Mutating a nanobody against a 3-ketoacyl-(acyl-carrier-protein) reductase

The target was 3-ketoacyl-(acyl-carrier-protein) reductase from Rhodobacterales, possibly just one domain of it.

Target sequence: MEHPSLHDRLEALGHKIHAAEKRLREESHLFHDKAHLTSQELKARYARLQARLNGESADAEANGNHVTDLERSVQQWLESIDPSHVGSN

Starting nanobody, numbered sequentially along the chain: QVQLVESGGGLVQAGGSLRLSCTASGYILIFFSVAWYRQAPGKERELVAAISDSGSTNYADSVKGRFTISRDNTKNTVSLQMDSLKPEDTAVYYCNAGLQSGVSGERIEFWGQGTQVTVSS

All structures and outcomes here came from computed predictions of the complex, and none was measured.

The first candidate carried Y27G+F31Y+I108V, and predicted binding was greatly reduced. The binder's Y27 and F31, both in CDR1, had covered target helix surface around G14, H18 and Y46, while I108 in CDR3 lay against target A44 and R48. The mutant could not be placed reliably. Removing a whole ring at position 27 was a plausible cause, but the three mutations could not be separated. The starting design remained the current lead.

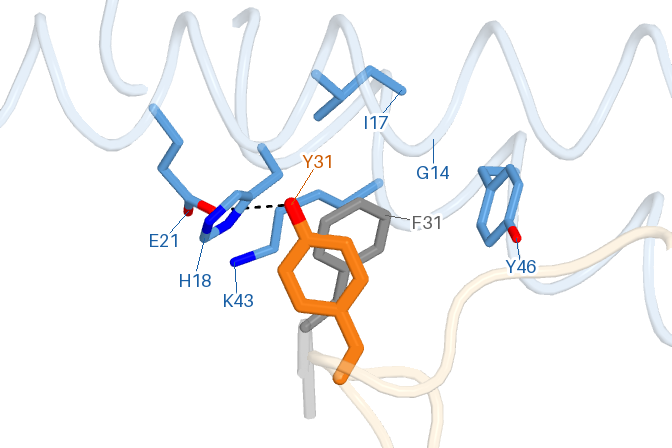
F31Y beside target G14, I17, H18, K43 and Y46, with the old side chain gray, the new one orange and target residues blue. Throughout, dashed lines are the polar contacts of just the one model drawn; a bond that most other predictions lack is treated as absent in the text.

With I28N+V103Y+I108L, the modelled interface deteriorated. In CDR1, I28 had rested on target Y46 and A47; asparagine gave up A47 and hydrogen-bonded to target E11 and Q50. In CDR3, position 103 moved from target E41 to L37, and position 108 kept target R48 but lost A44. The binder's Y27 also slipped off target E11 and G14. New polar bonds apparently did not repay the lost close packing, and the mutations were dropped.

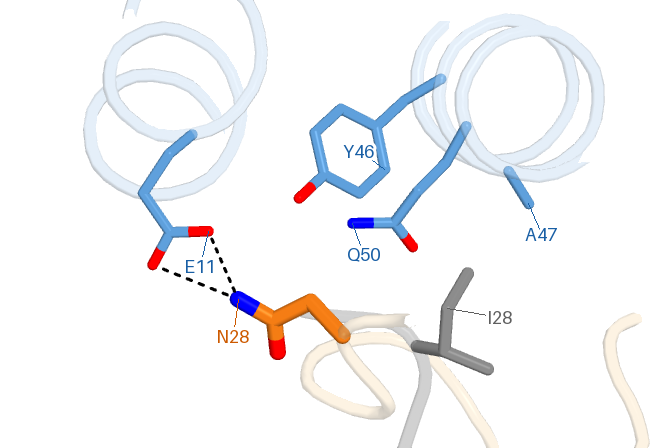
I28N with target E11, Y46, A47 and Q50.

F32Y alone came out far behind in the prediction. F32 in CDR1 had sat against target A47, and with tyrosine there was no dependable binding arrangement. The residues differ by just a hydroxyl, so the site may have lacked either room for that group or a hydrogen-bonding partner for it.

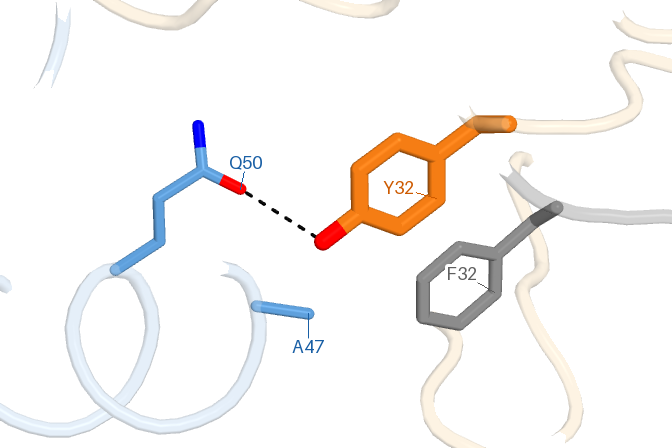
F32Y next to target A47 and Q50.

The next candidate, I30V, improved the modelled interface. This CDR1 residue touched target H18 both before and after losing a methyl group. Elsewhere, the binder's D53 in CDR2 gained a salt bridge to target R25. The smaller side chain may have let the loops settle differently, although the local contact did not explain the gain. I30V became the current lead.

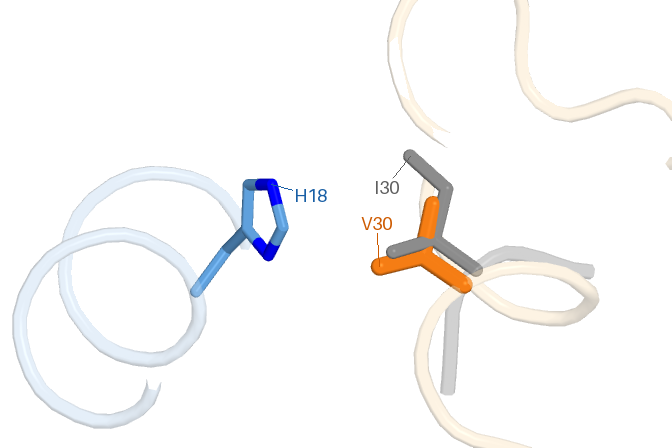
I30V against target H18.

On this background, F31V was expected to be a much weaker binder. The F31 ring had spanned target G14, I17 and H18 on one side and K43 and Y46 on the other. With valine, the binder's position became uncertain. A target glycine leaves space that a broad ring can fill, and valine, though also hydrophobic, was probably too short to bridge this surface.

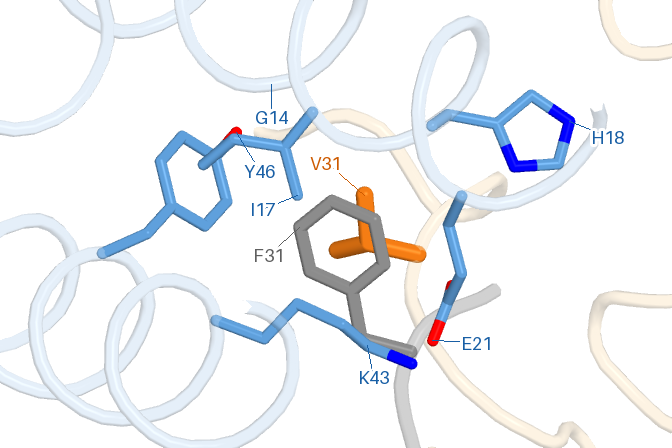
F31V among target G14, I17, H18, E21, K43 and Y46.

S54D+Q100L+G102L left predicted binding essentially unchanged. Position 54 in CDR2 only grazed target R25 before and after, so the new negative charge found no salt bridge. In CDR3, position 100 stayed at the fringe of target Q40, while L102 made firmer contact with Q40 than glycine had. That extra contact brought no net benefit in this combination, and the current lead stayed I30V.

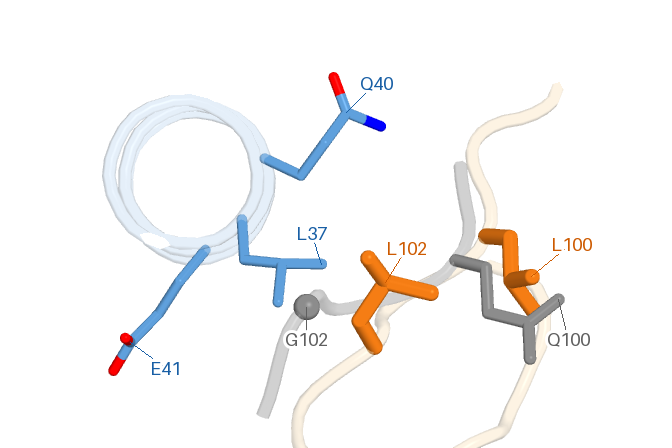
G102L and Q100L near target L37, Q40 and E41.

Predicted binding fell sharply with I28H+E106R+I108F. The binder's I28 had lain against target Y46, A47 and Q50, I108 against A44 and R48, and E106 in CDR3 just within reach of R48. No reliable complex emerged. Arginine at 106 could have repelled target R48, and either new ring could have crowded a site that suited isoleucine.

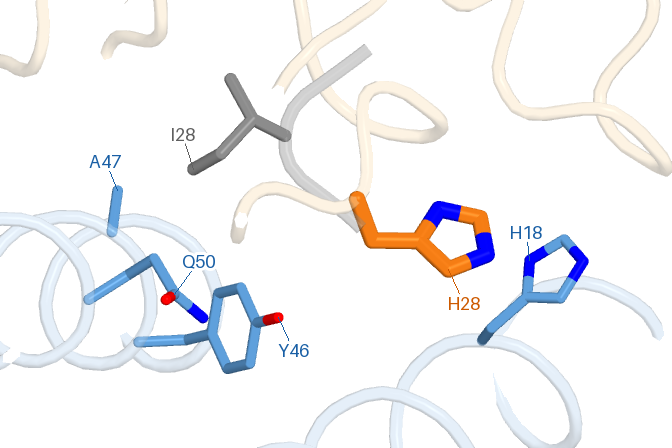
I28H laid onto the earlier design's pose, with target H18, Y46, A47 and Q50.

The Y27Q+E106Y+I108E candidate came out far behind in the prediction, and its placement was unresolved. Glutamine lacked the flat face that Y27 had presented to target G14, H15, H18 and Y46. The binder's negative charge near target R48 also moved from position 106 to 108, where it replaced a hydrophobic contact with target A44. Any of these changes could have contributed.

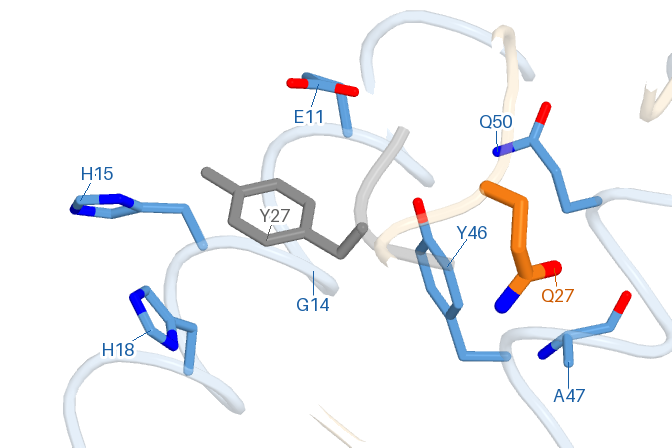
Y27Q laid onto the earlier design's pose, with target E11, G14, H15, H18, Y46, A47 and Q50.

V103T made no appreciable difference to predicted binding. Threonine resembles valine in shape but swaps a methyl for a hydroxyl. Its contact with target E41 was looser, while the binder's Y27 regained a hydrogen bond to target H15 that the starting design had shown. The position seemed to tolerate a small polar residue, but the mutation was not kept.

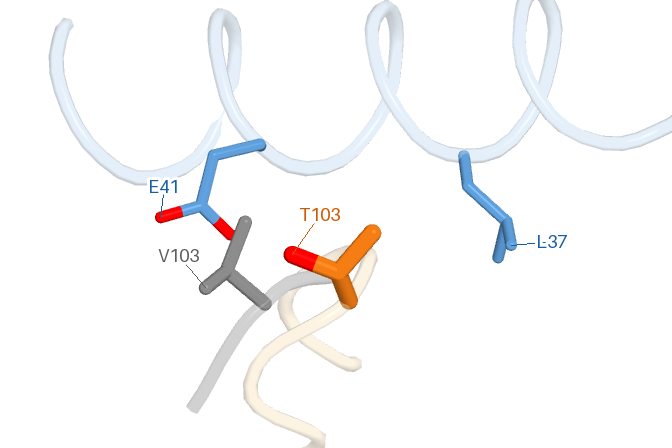
V103T beside target L37 and E41.

Y27S+I28M+D53S made the modelled interface deteriorate severely, leaving no trustworthy arrangement. Serine removed the large ring at binder position 27, and flexible methionine replaced the branched side chain resting on target Y46, A47 and Q50. D53S removed the charge behind salt bridges to target R25 and K43. It also removed a like-charge pairing with target E21, but any relief there did not rescue the combination.

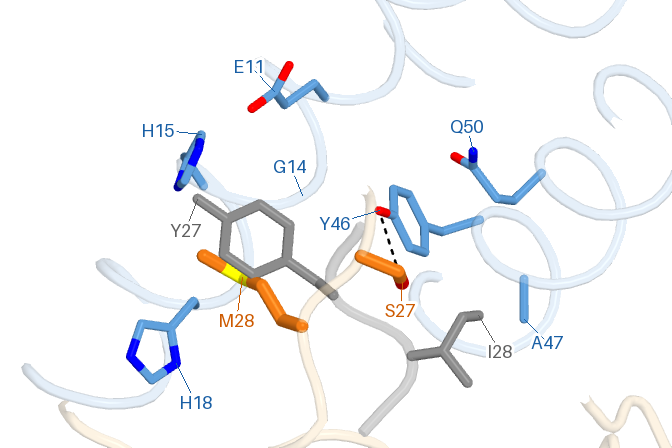
Y27S and I28M with target E11, G14, H15, H18, Y46, A47 and Q50.

F32S+L99W+S101A was likewise expected to bind far more weakly. Previously, the binder's F32 had covered target A47, and in CDR3, L99 had fitted against target K43 and A44 while S101 hydrogen-bonded to E41. The mutant could not be located with confidence. It shrank one hydrophobic contact, enlarged another and removed a hydroxyl all at once, so it said little about any one mutation.

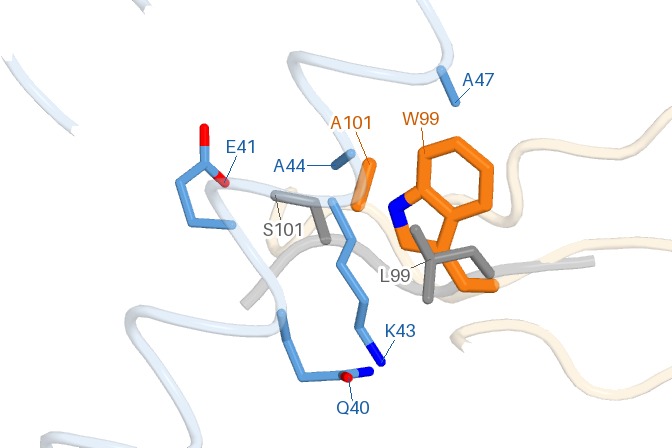
L99W and S101A laid onto the earlier design's pose, with target Q40, E41, K43, A44 and A47.

With G26R, predicted binding was about unchanged. Glycine in CDR1 had only skimmed the target, whereas arginine reached target H7, Q50 and N54 and hydrogen-bonded to N54. However, the binder's framework residue S25 lost its own bond to N54, and its Y27 lost close packing with target H18 and Y46. Gains and losses seemed to cancel, and the current lead was retained.

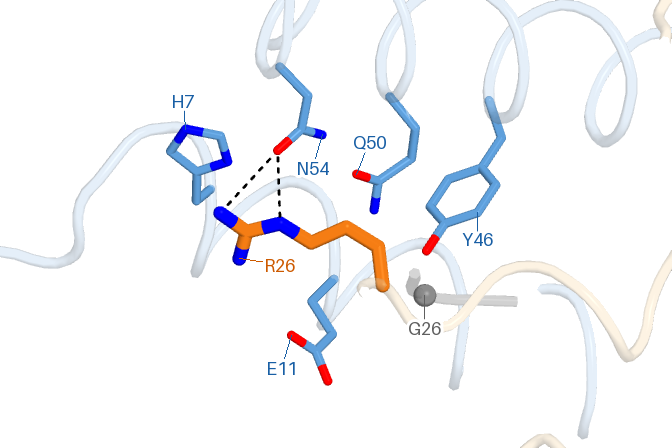
G26R with target H7, E11, Y46, Q50 and N54.

The Q100L+S101A+G102L candidate came out far ahead in the prediction. L100 remained marginal to target Q40. A101 exchanged serine's hydrogen bond to target E41 for snug contact with Q40 and E41, and L102 settled against target L37 and Q40, with a backbone hydrogen bond to Q40. Further along CDR3, V103 reached target L37, and S104 formed backbone and side-chain hydrogen bonds with E41.

The loop appeared to have seated itself more closely along the helix. Both leucines had been neutral in the candidate with S54D and the original S101, which suggested that alanine enabled this fit or that D54 had masked a benefit. No candidate isolated either effect. All three mutations joined I30V in the current lead.

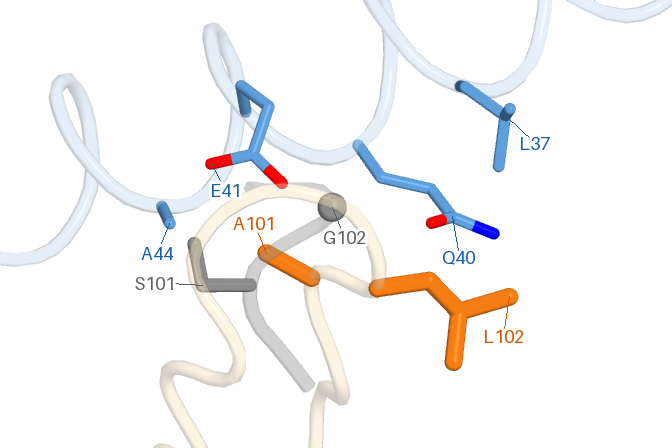
S101A and G102L against target L37, Q40, E41 and A44.

L99W, now tried alone, greatly reduced predicted binding. Leucine had fitted against target K43 and A44, and with tryptophan no convincing complex was found. The double ring was probably too bulky for a position so close to the helix. This mutation might therefore also have been enough to account for the earlier F32S+L99W+S101A result.

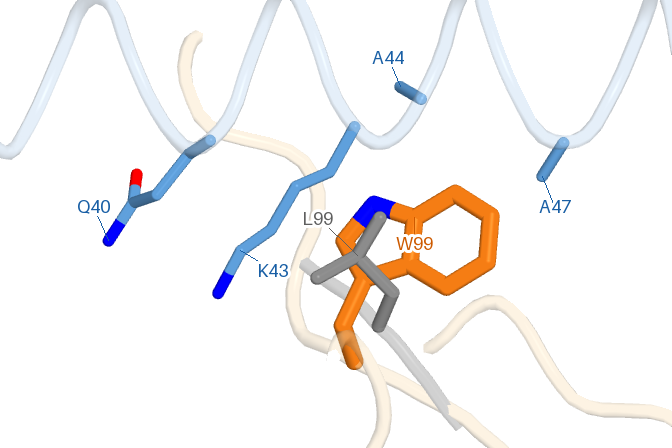
L99W laid onto the earlier design's pose, with target Q40, K43, A44 and A47.

For S54A+L99Y+E106Y, the modelled interface deteriorated markedly and the binder's placement was again uncertain. S54 had had only a glancing contact with target R25. The other mutations put a ring where L99 met target K43 and A44, and removed the charge of E106, which in the current lead formed a salt bridge to target R48. The result was consistent with limited room at position 99, without proving it.

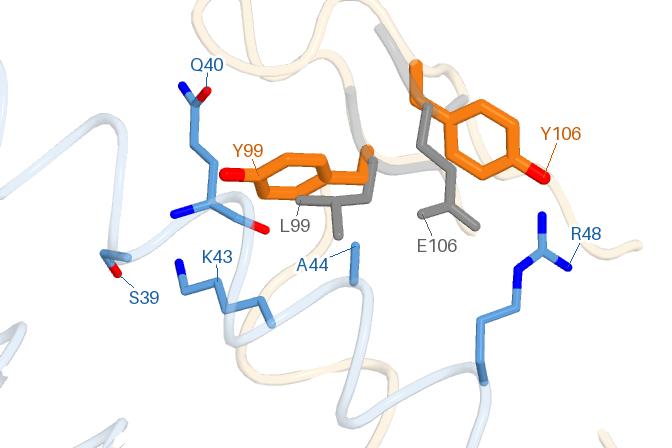
L99Y and E106Y laid onto the earlier design's pose, with target S39, Q40, K43, A44 and R48.

Y27H on its own was expected to be a much weaker binder. Histidine kept contact with target G14, H15 and Y46, retained the backbone hydrogen bond to Y46 and added a hydrogen bond to H15. It no longer reached target E11 or H18. The smaller, more polar ring probably covered this patch less well, though the contact changes alone did not fully explain so large a drop.

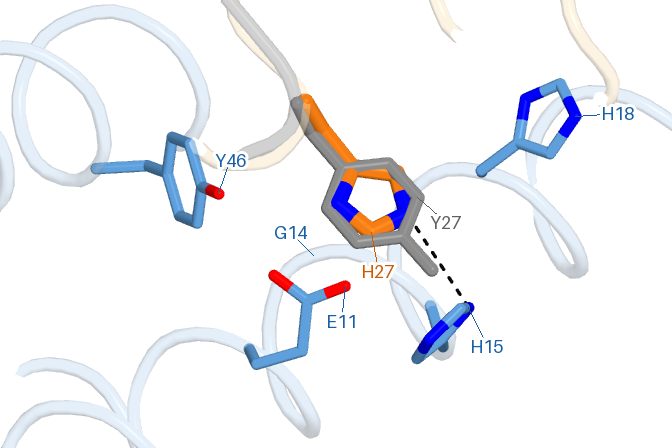
Y27H with target E11, G14, H15, H18 and Y46.

Y27W also fell far behind in the prediction. Tryptophan lay against target Y46 and Q50, abandoning E11, G14, H15, H18 and the backbone bond to Y46. The binder's F110 gained contact with target A51, but its V2 lost Q50 and A51, and its A101 lost Q40. The larger ring seemed unable to occupy tyrosine's site. Taken with histidine, this suggested that the position needed a particular shape as well as an aromatic ring.

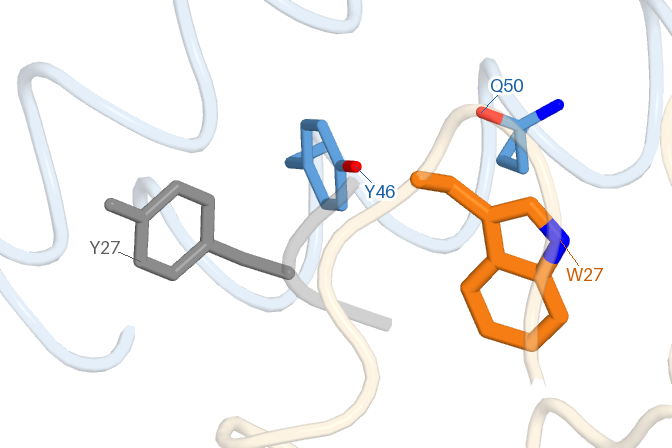
Y27W with target Y46 and Q50, the old binder laid onto the new pose.

Y27H+L100K+L102F greatly reduced predicted binding and gave no reliable placement. Besides shrinking the ring at binder position 27, it added a charge at the edge of target Q40 and a ring where L102 had met target L37 and Q40. Since Y27H had been costly by itself, the two CDR3 mutations could not be judged separately.

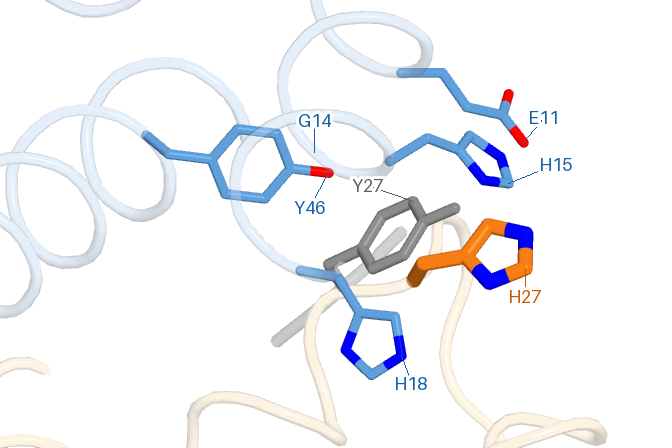
Y27H beside target E11, G14, H15, H18 and Y46.

The best design overall carried I30V+Q100L+S101A+G102L. It came out far ahead of the starting nanobody in the prediction, with a confidently modelled interface.

Final sequence: QVQLVESGGGLVQAGGSLRLSCTASGYILVFFSVAWYRQAPGKERELVAAISDSGSTNYADSVKGRFTISRDNTKNTVSLQMDSLKPEDTAVYYCNAGLLALVSGERIEFWGQGTQVTVSS

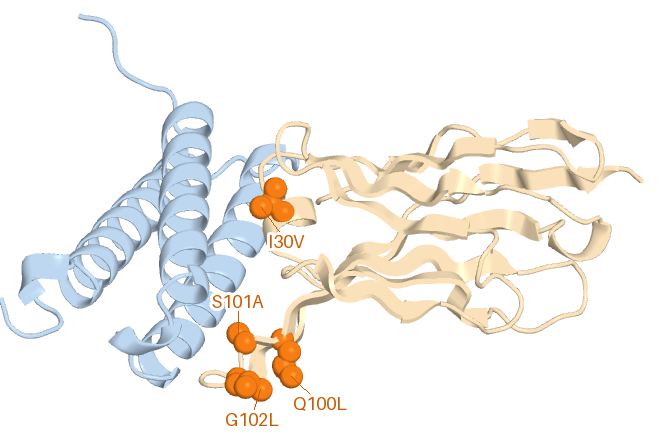
The whole final complex, with the target pale blue, the binder pale orange and the side chains that differ from the start as orange spheres.

Against this target, the predictions favored closely fitted side chains on a helical surface. In CDR1, that meant tyrosine at 27 across target E11, G14, H15, H18 and Y46, phenylalanine at 31 between target I17 and K43, and phenylalanine at 32 over target A47. Valine was preferred to isoleucine at 30, beside target H18. In CDR3, they favored leucine at 99 against target K43 and A44, and the combination L100, A101 and L102, which brought the loop onto target L37, Q40 and E41, with the binder's S104 bonding to E41.

The favored design also kept isoleucines at 28 and 108, near target A47 and A44 respectively, and the acidic D53 and E106, paired with target K43 and R48. The evidence for these was less direct, since they were only mutated in combinations. Binder positions 26 and 103 tolerated the single changes tried, without benefit.

The predictions argued against a smaller or larger ring at 27, a short side chain at 31, an added hydroxyl at 32 and a bulky aromatic at 99. They also gave little reason to add contacts or hydrogen bonds that displaced existing packing.